User: One tyrosine catches my eye on YggL, a protein from Vibrio that binds the 50S ribosomal subunit. It sits on a strand, and three side chains of a small helical binder gather on it. Here are the two chains.
Target, YggL: MKNQKSKRVRKKLFLDEFAKFGVQVKFQFDYEDAQDSELFFDDFFTFLGDQDLTFYGGHSKNDFSAVVLSQGRYTSITDKERTEIENWLNTHKLCSDVVVSEVVDLKNII
Starting binder: SELIEQLEEFLEELKELTEELREAVEEGASVEEKIRISRQIFYVALRINRVLEKLGAPGFYFDSEEAREGINEVAKENIENAEELIEQVEEFLQ

A model of the two together, with the target as the first chain:
């Protein structure tokens, strides 16, 4: 542990003081037509954006699976934000089987 | 006619975004850039599916079974799905 990587390398690899934490989100989405899906995801993206959050991942017709993370390059999701995401999803009648992970280091994922 | 014009506009946008994401993956663009483009593709695909449904056509939904994948693998999957959607829309418009 004596030979710490340079600041440039630590920033590039999101190590140490530049670590970035996010959450994994999964849920089932039960909708009847494409407009319900578009409206739901528009609302979800707005909710994330209002908190300066974004995601990467995707969905099949009935499944959503993604990593949610801060739009700030070296900003991590907080436990409060994790709870807010889980609560938001659980209030939507079309979402079921909602799973939001604990806040985890995104090293090796981003 | 208005729906067809929307579909054609969304199709062109999807083609541009798909090429942009492919270049970003190949050139090793930043995480933020790949996320930005992938979100735009996700959003355009939702809109295309809405227009297709209004036109009486089946939609095409991305298949994403590997939630633990890194951003490059997710981006590659998004590119493949977008290319399939482009083909389906082009076939519909013929």
């Amino acid at each position: 542990m004596k030979n710490q990587k340079s600041k440039r390398v630590r920033k590039k690899l999101f190590l140490d003081e530049f670590a970035k934490f996010g959450v994994q989100v999964k849920f089932q989405f039960d909708y009847e037509d494409a407009q319900d899906s578009e409206l739901f995801f528009d609302d979800f993206f707005t909710f994330l954006g209002d908190q300066d959050l974004t995601f990467y991942g995707g969905h099949s017709k009935n499944d959503f699976s993604a990593v949610v993370l801060s739009q700030g390059r070296y900003t991590s999701i907080t436990d409060k934000e994790r709870t807010e995401i889980e609560n938001w999803l659980n209030t939507h009648k079309l979402c079921s089987d909602v799973v939001v992970s604990e806040v985890v280091d995104l090293k090796n994922i981003i | 006619s208005e729906l067809i014009e929307q579909l054609e506009e969304f199709l062109e946008e999807l083609k541009e975004l798909t090429e942009e994401l492919r270049e970003a993956v190949e050139e090793g663009a930043s995480v933020e850039e790949k996320i930005r483009i992938s979100r735009q593709i996700f959003y355009v695909a939702l809109r295309i599916n809405r227009v297709l449904e209004k036109l009486g056509a089946p939609g095409f939904y991305f298949d994403s079974e590997e939630a633990r994948e890194g951003i490059n693998e997710v981006a590659k999957e998004n590119i493949e799905n977008a290319e399939e959607l482009i083909e389906q829309v082009e076939e519909f418009l013929q």
The tyrosine is the target's Y56. What surrounds it?

Model: The binder's I35, I71 and V74 touch Y56. Nearby, the binder's F42 sits among the target's F41, F45, F55 and F64, so much of the site is greasy. Charged pairs lie further out: the binder's E32 with the target's R73, and its R47 and R50 with the target's E38. Every effect on binding described here comes from a computed interface score, and the structures are models too; nothing was measured. The starting binder is our first baseline.

User: Round one, then: E32A. The binder's E32, on helix 2, lies against the target's R73 and forms a salt bridge with it. What happens when alanine takes its place?

Model: The swap is expected to hurt badly, so the baseline stays. A32 has no steady contact with the target, and the binder's E53 also loses its packing against D33 and A34. The likely reason is that alanine has no charge to offer R73.

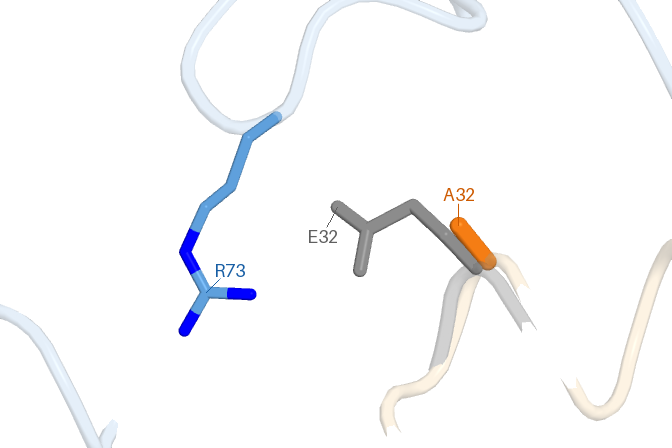
E32A on the binder, with the old side chain in gray, the new one in orange and the target's R73 in blue. The close-ups each come from a single predicted structure, whose polar contacts are dashed; the text goes by what most predictions agree on, which may be fewer bonds.

User: Next is F42N, in the middle of helix 2. The binder's F42 touches the target's F41, F45, F55, G58, H59 and F64. Can asparagine stand in?

Model: Predicted binding suffers severely, and F42 is kept. The model can't place N42 reliably, so there are no new contacts to read. Asparagine is smaller and polar, which probably suits a pocket lined with aromatic rings poorly.

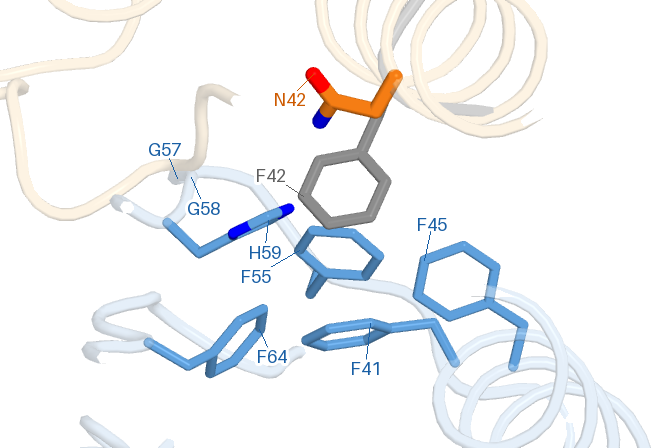
F42N laid onto the earlier design's pose, with the target's F41, F45, F55, G57, G58, H59 and F64.

User: What about G70N? The binder's G70 is in the loop before helix 3 and only grazes the target's I109.

Model: This one is expected to make almost no difference, so it isn't carried forward. N70 does rest more firmly on I109, and elsewhere the binder's E66 gains a salt bridge with the target's K26. The contacts don't explain why these additions fail to show up as a gain.

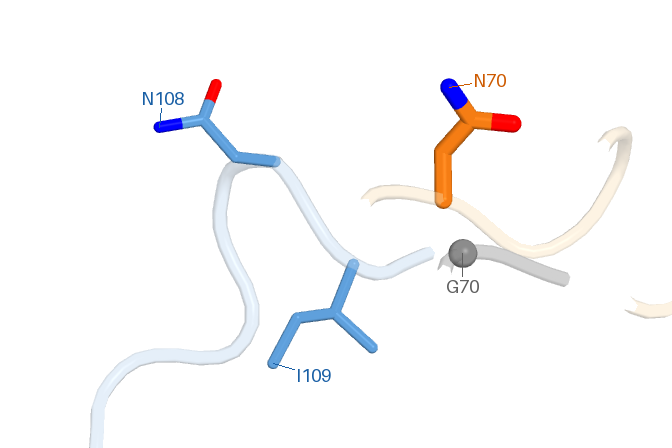
G70N on the binder, beside the target's N108 and I109.

User: The next round is F62W, in the loop after helix 2. The binder's F62 pairs with the target's S60, backbone to backbone. Does a larger aromatic change much?

Model: Hardly anything, by the prediction, and the baseline is unchanged. W62 makes only light contact with H59 and S60, and the backbone hydrogen bond is gone. Perhaps neither aromatic side chain does much work here.

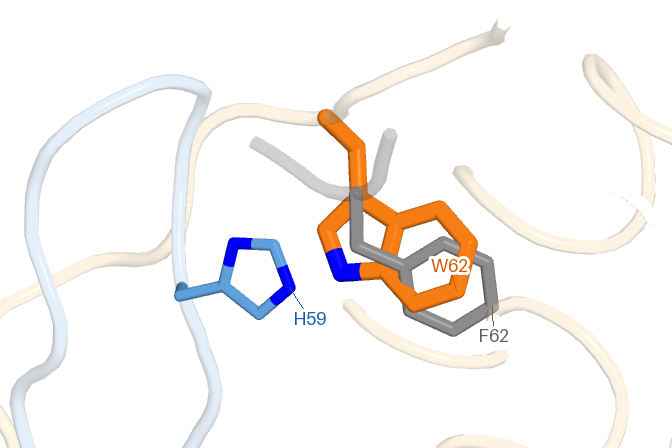
F62W on the binder, near the target's H59.

User: Back to helix 2 for R39D. The binder's R39 hydrogen-bonds to the target's T54 and lies against F55. What does reversing the charge do?

Model: It is expected to hurt a great deal, so R39 remains. There is no dependable placement for D39. A likely cause is the negative charge, which gains little from sitting beside a greasy ring such as F55.

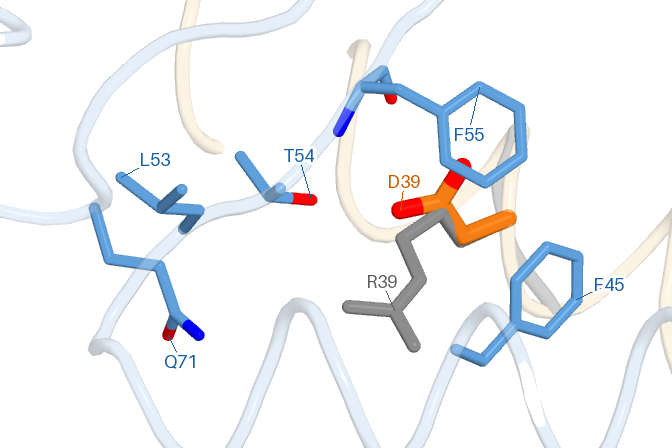
R39D laid onto the earlier design's pose, with the target's F45, L53, T54, F55 and Q71.

User: Round six returns to the binder's E32, still paired with the target's R73, and reverses its charge with E32R. How does that fare?

Model: Very poorly: a large predicted loss, and E32 stays. The model is unsure where R32 goes. Two positive charges facing each other would be expected to repel.

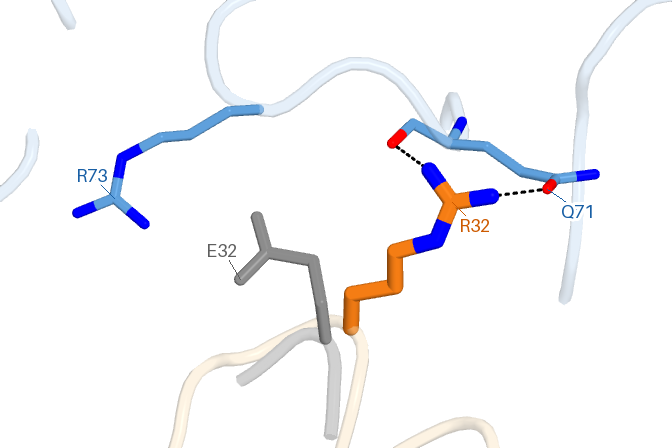
E32R on the binder, with the target's Q71 and R73.

User: Then E32D keeps the negative charge opposite R73 but shortens the side chain. Is charge alone enough?

Model: Apparently not. The swap is expected to hurt, though less than alanine or arginine did, and the baseline holds. D32 still forms the salt bridge with R73 but no longer lies against it. The shorter reach may be the cost.

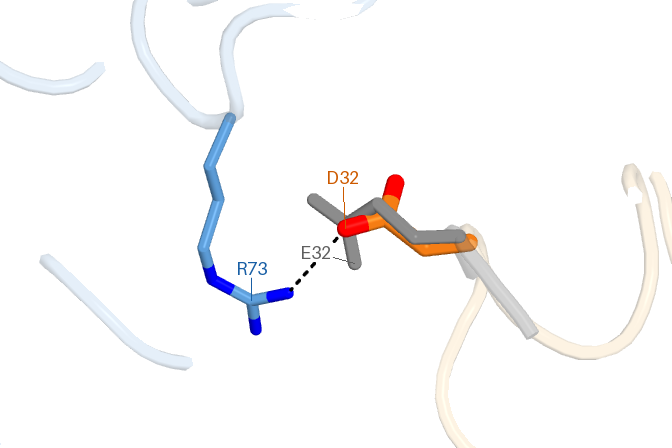
E32D on the binder, facing the target's R73.

User: I35L looks gentle, one greasy side chain for another of the same size. The binder's I35 touches the target's T54, Y56 and L69. Does leucine do the same job?

Model: No, it is expected to hurt badly, and isoleucine is retained. L35 has no reliable modelled position, so the contacts can't say why. Since size and greasiness barely change, the difference in branching is a possible cause, but only a guess.

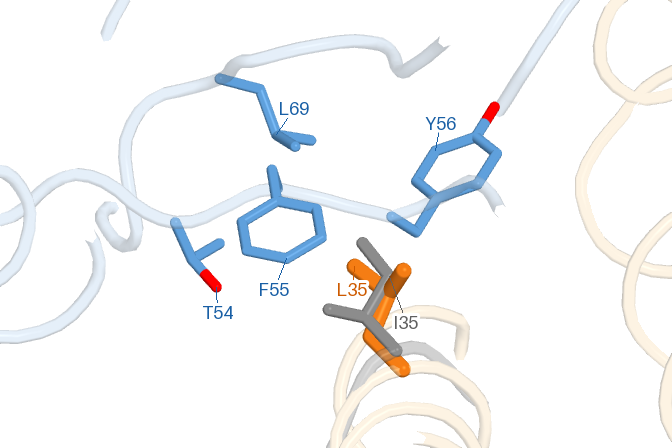
I35L on the binder, with the target's T54, F55, Y56 and L69.

User: Now three swaps at once on helix 2: I35V + R50Q + E53N. The binder's I35 has the contacts we just covered. R50 lies against the target's Q35 and E38, with a salt bridge to E38. E53 touches D33 and A34, hydrogen-bonds to A34's backbone, and sits near D33's like charge. What is the combined effect?

Model: A heavy predicted loss, so none of the three is adopted. All of the new side chains are poorly placed in the model. R50Q does give up the charge that faces E38, but the round can't show which swap does the damage.

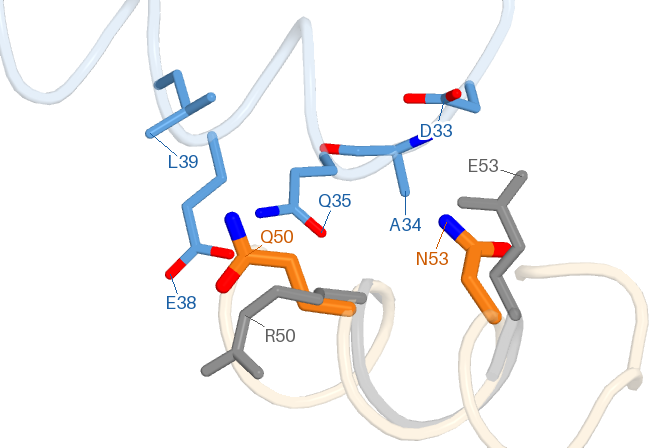
R50Q and E53N laid onto the earlier design's pose, with the target's D33, A34, Q35, E38 and L39.

User: Another triple: N49G + Y61I + E69I. The binder's N49 only brushes the target's A34, and E69 only brushes Y56 and I109. Y61 has more to lose, with contacts to Y31, S60 and K61. Where does this land?

Model: Far below the baseline in predicted binding, and nothing carries over. None of the three replacements has a trustworthy position. Glycine can loosen a helix and isoleucine lacks Y61's ring, but the blame can't be divided between them.

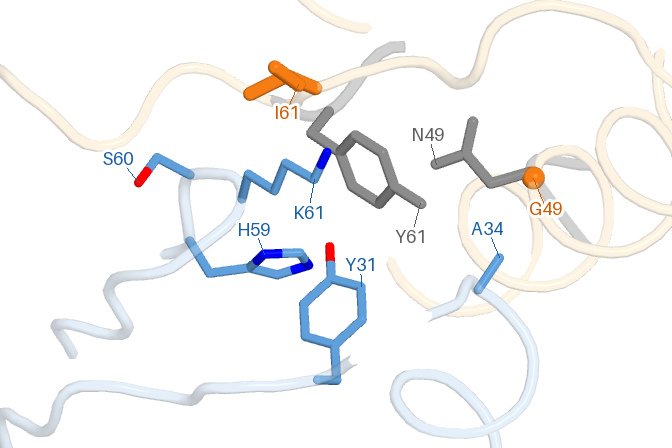
N49G and Y61I laid onto the earlier design's pose, with the target's Y31, A34, H59, S60 and K61.

User: Let's take the binder's E53 alone, with E53Y. It still touches D33 and A34 and bonds to A34's backbone. Would an aromatic ring do better near D33 than a like charge?

Model: The prediction says no: the swap is expected to hurt severely, and E53 stays for now. Y53 can't be placed with confidence. Tyrosine removes the charge but is much bulkier, so it may simply not fit.

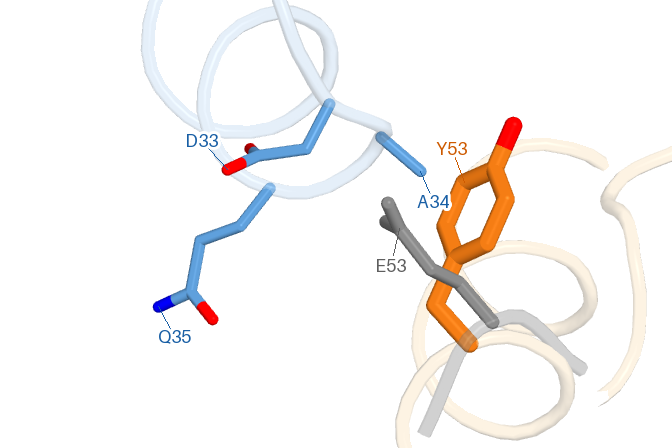
E53Y laid onto the earlier design's pose, with the target's D33, A34 and Q35.

User: Here is I35M + L46E + Y61D. The binder's I35 sits on T54, Y56 and L69, L46 rests on F41, and Y61 touches Y31, S60 and K61. What do these do together?

Model: Together they are expected to cost a lot of binding, and the baseline stands. The new side chains have no settled positions. L46E puts a charge where leucine met the aromatic F41, a plausible problem, yet its share can't be separated from the other two.

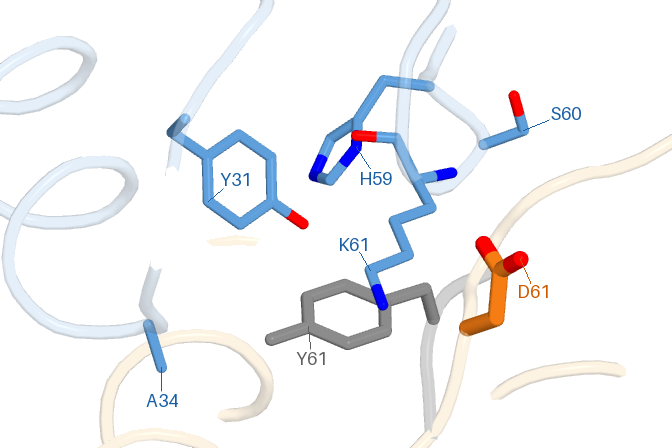
Y61D laid onto the earlier design's pose, with the target's Y31, A34, H59, S60 and K61.

User: E53Q is next. It keeps roughly the size of the binder's E53 but drops the charge near the target's D33. Does that matter?

Model: Yes, it is expected to help, and E53Q joins the baseline. Q53 still touches A34 and now hydrogen-bonds to the backbone of both E32 and A34 on the target. Easing the repulsion with D33 is the likely reason. Some contacts are traded elsewhere, including the loss of F62's backbone bond to S60.

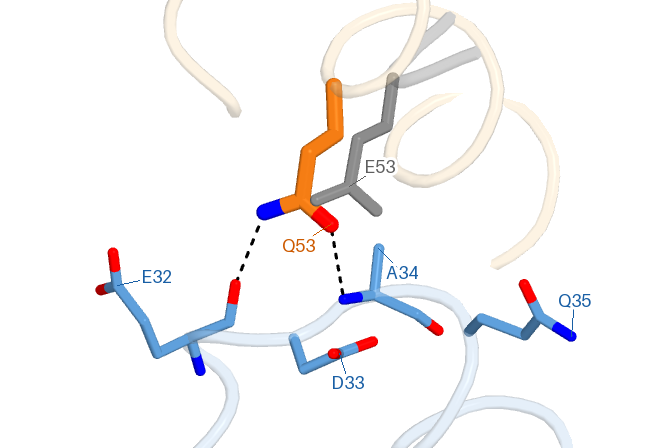
E53Q on the binder, with the target's E32, D33, A34 and Q35.

User: With Q53 in place, R39V revisits the binder residue that bonds to T54 and lies against F55. Valine can't make that hydrogen bond. What is the verdict?

Model: Binding is predicted to improve, so V39 is carried forward. It keeps the contact with F55 and gives up the bond to T54. A small greasy side chain probably suits the neighbouring ring better than a charged one.

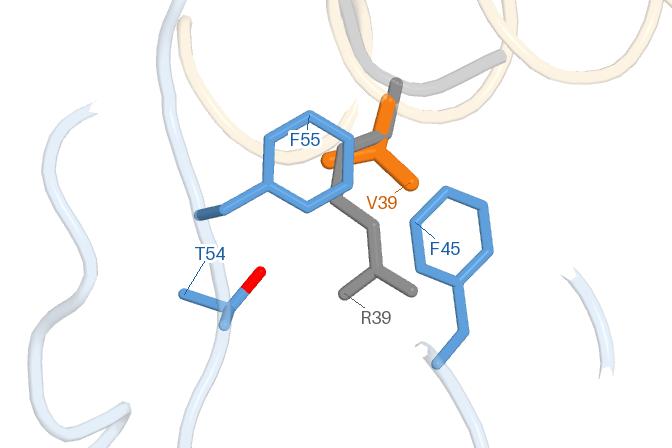
R39V on the binder, with the target's F45, T54 and F55.

User: Could V39N have both? V39 touches only F55, and asparagine might reach T54 again.

Model: It does reach T54, yet the expected effect is close to nil, and V39 stays. N39 also bonds to F55's backbone and keeps touching its ring, while I35 loses its contact with T54. The added polar bonds may be offset by what valine offered F55.

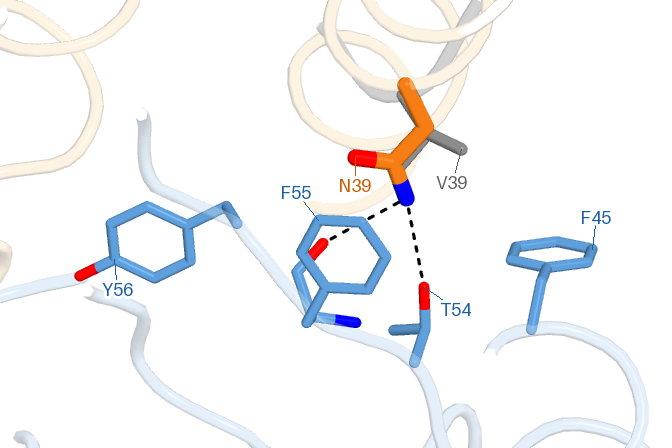
V39N on the binder, with the target's F45, T54, F55 and Y56.

User: One more triple: S38Q + Y43R + E65F. In the current baseline the binder's S38 touches Y56, Y43 touches F45, and E65, in the loop, has no steady contact. What does the set do?

Model: As a set, it is expected to help, and all three swaps enter the baseline. F65 now covers G57 and G58, R43 keeps the contact with F45, and Q38 only skims Y56 and G57. The binder's N78 also gains a hydrogen bond to G57's backbone. F65's new greasy contact is an appealing explanation, but no round tests it alone.

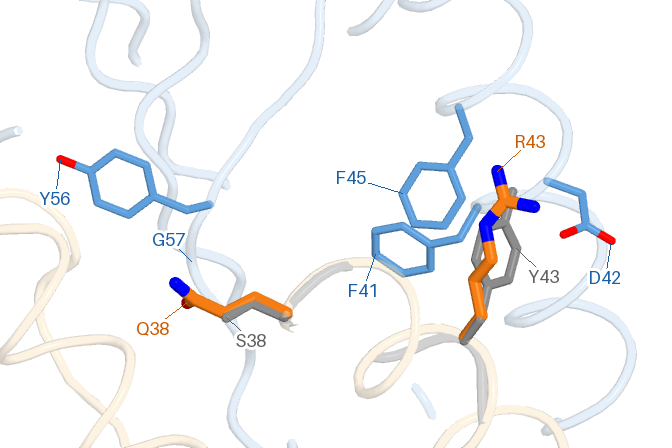
S38Q and Y43R on the binder, with the target's F41, D42, F45, Y56 and G57.

User: And I71V, on helix 3? The binder's I71 touches Y56 and I110 and pairs backbone to backbone with I109.

Model: The swap is expected to be neutral, so I71 stays. V71 keeps all of those contacts, which fits a small trim from one greasy side chain to another. Elsewhere, E66 loses its salt bridge with K26 and V31 its contact with F14.

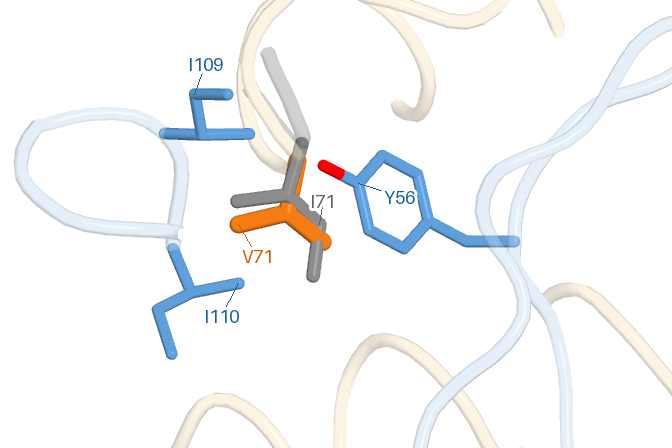
I71V on the binder, with the target's Y56, I109 and I110.

User: So where does the baseline end up?

Model: It carries S38Q, R39V, Y43R, E53Q and E65F, and is predicted to bind far better than the starting binder. Whether it binds at all is unknown.
Final binder: SELIEQLEEFLEELKELTEELREAVEEGASVEEKIRIQVQIFRVALRINRVLQKLGAPGFYFDSFEAREGINEVAKENIENAEELIEQVEEFLQ

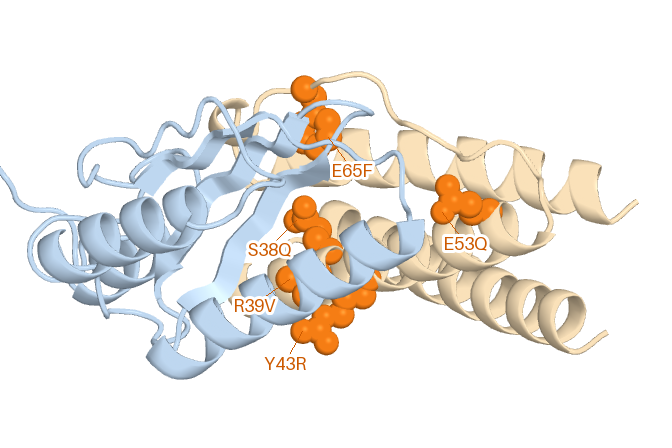
The whole final complex, with YggL in pale blue, the binder in pale orange and the changed side chains as orange spheres.

User: What does this target seem to want from a binder?

Model: The predictions favor a greasy core on helix 2. Position 42 wants a large aromatic among the target's phenylalanines, and asparagine fails there. Position 35 wants isoleucine against T54, Y56 and L69; leucine alone does badly, while valine and methionine were tried only in losing sets. Beside F55, position 39 favors valine over arginine, tolerates asparagine and rejects aspartate.

At the edges, charge and length both count. Position 32 needs glutamate for R73, since even aspartate falls short. Position 53, close to D33, favors glutamine: neutral, no bulkier than glutamate, and able to bond to the target's backbone. Tyrosine is a poor choice there. R47 and R50 both pair with E38 and look worth keeping, though R47 was never varied and R50 only within a set.

On helix 3, position 71 accepts isoleucine or valine against Y56. In the loops, positions 62 and 70 seem forgiving of the single swaps tried, and phenylalanine at 65 is promising but unproven on its own. Above all, avoid negative charge beside F55, positive charge facing R73, and small polar side chains in the phenylalanine pocket.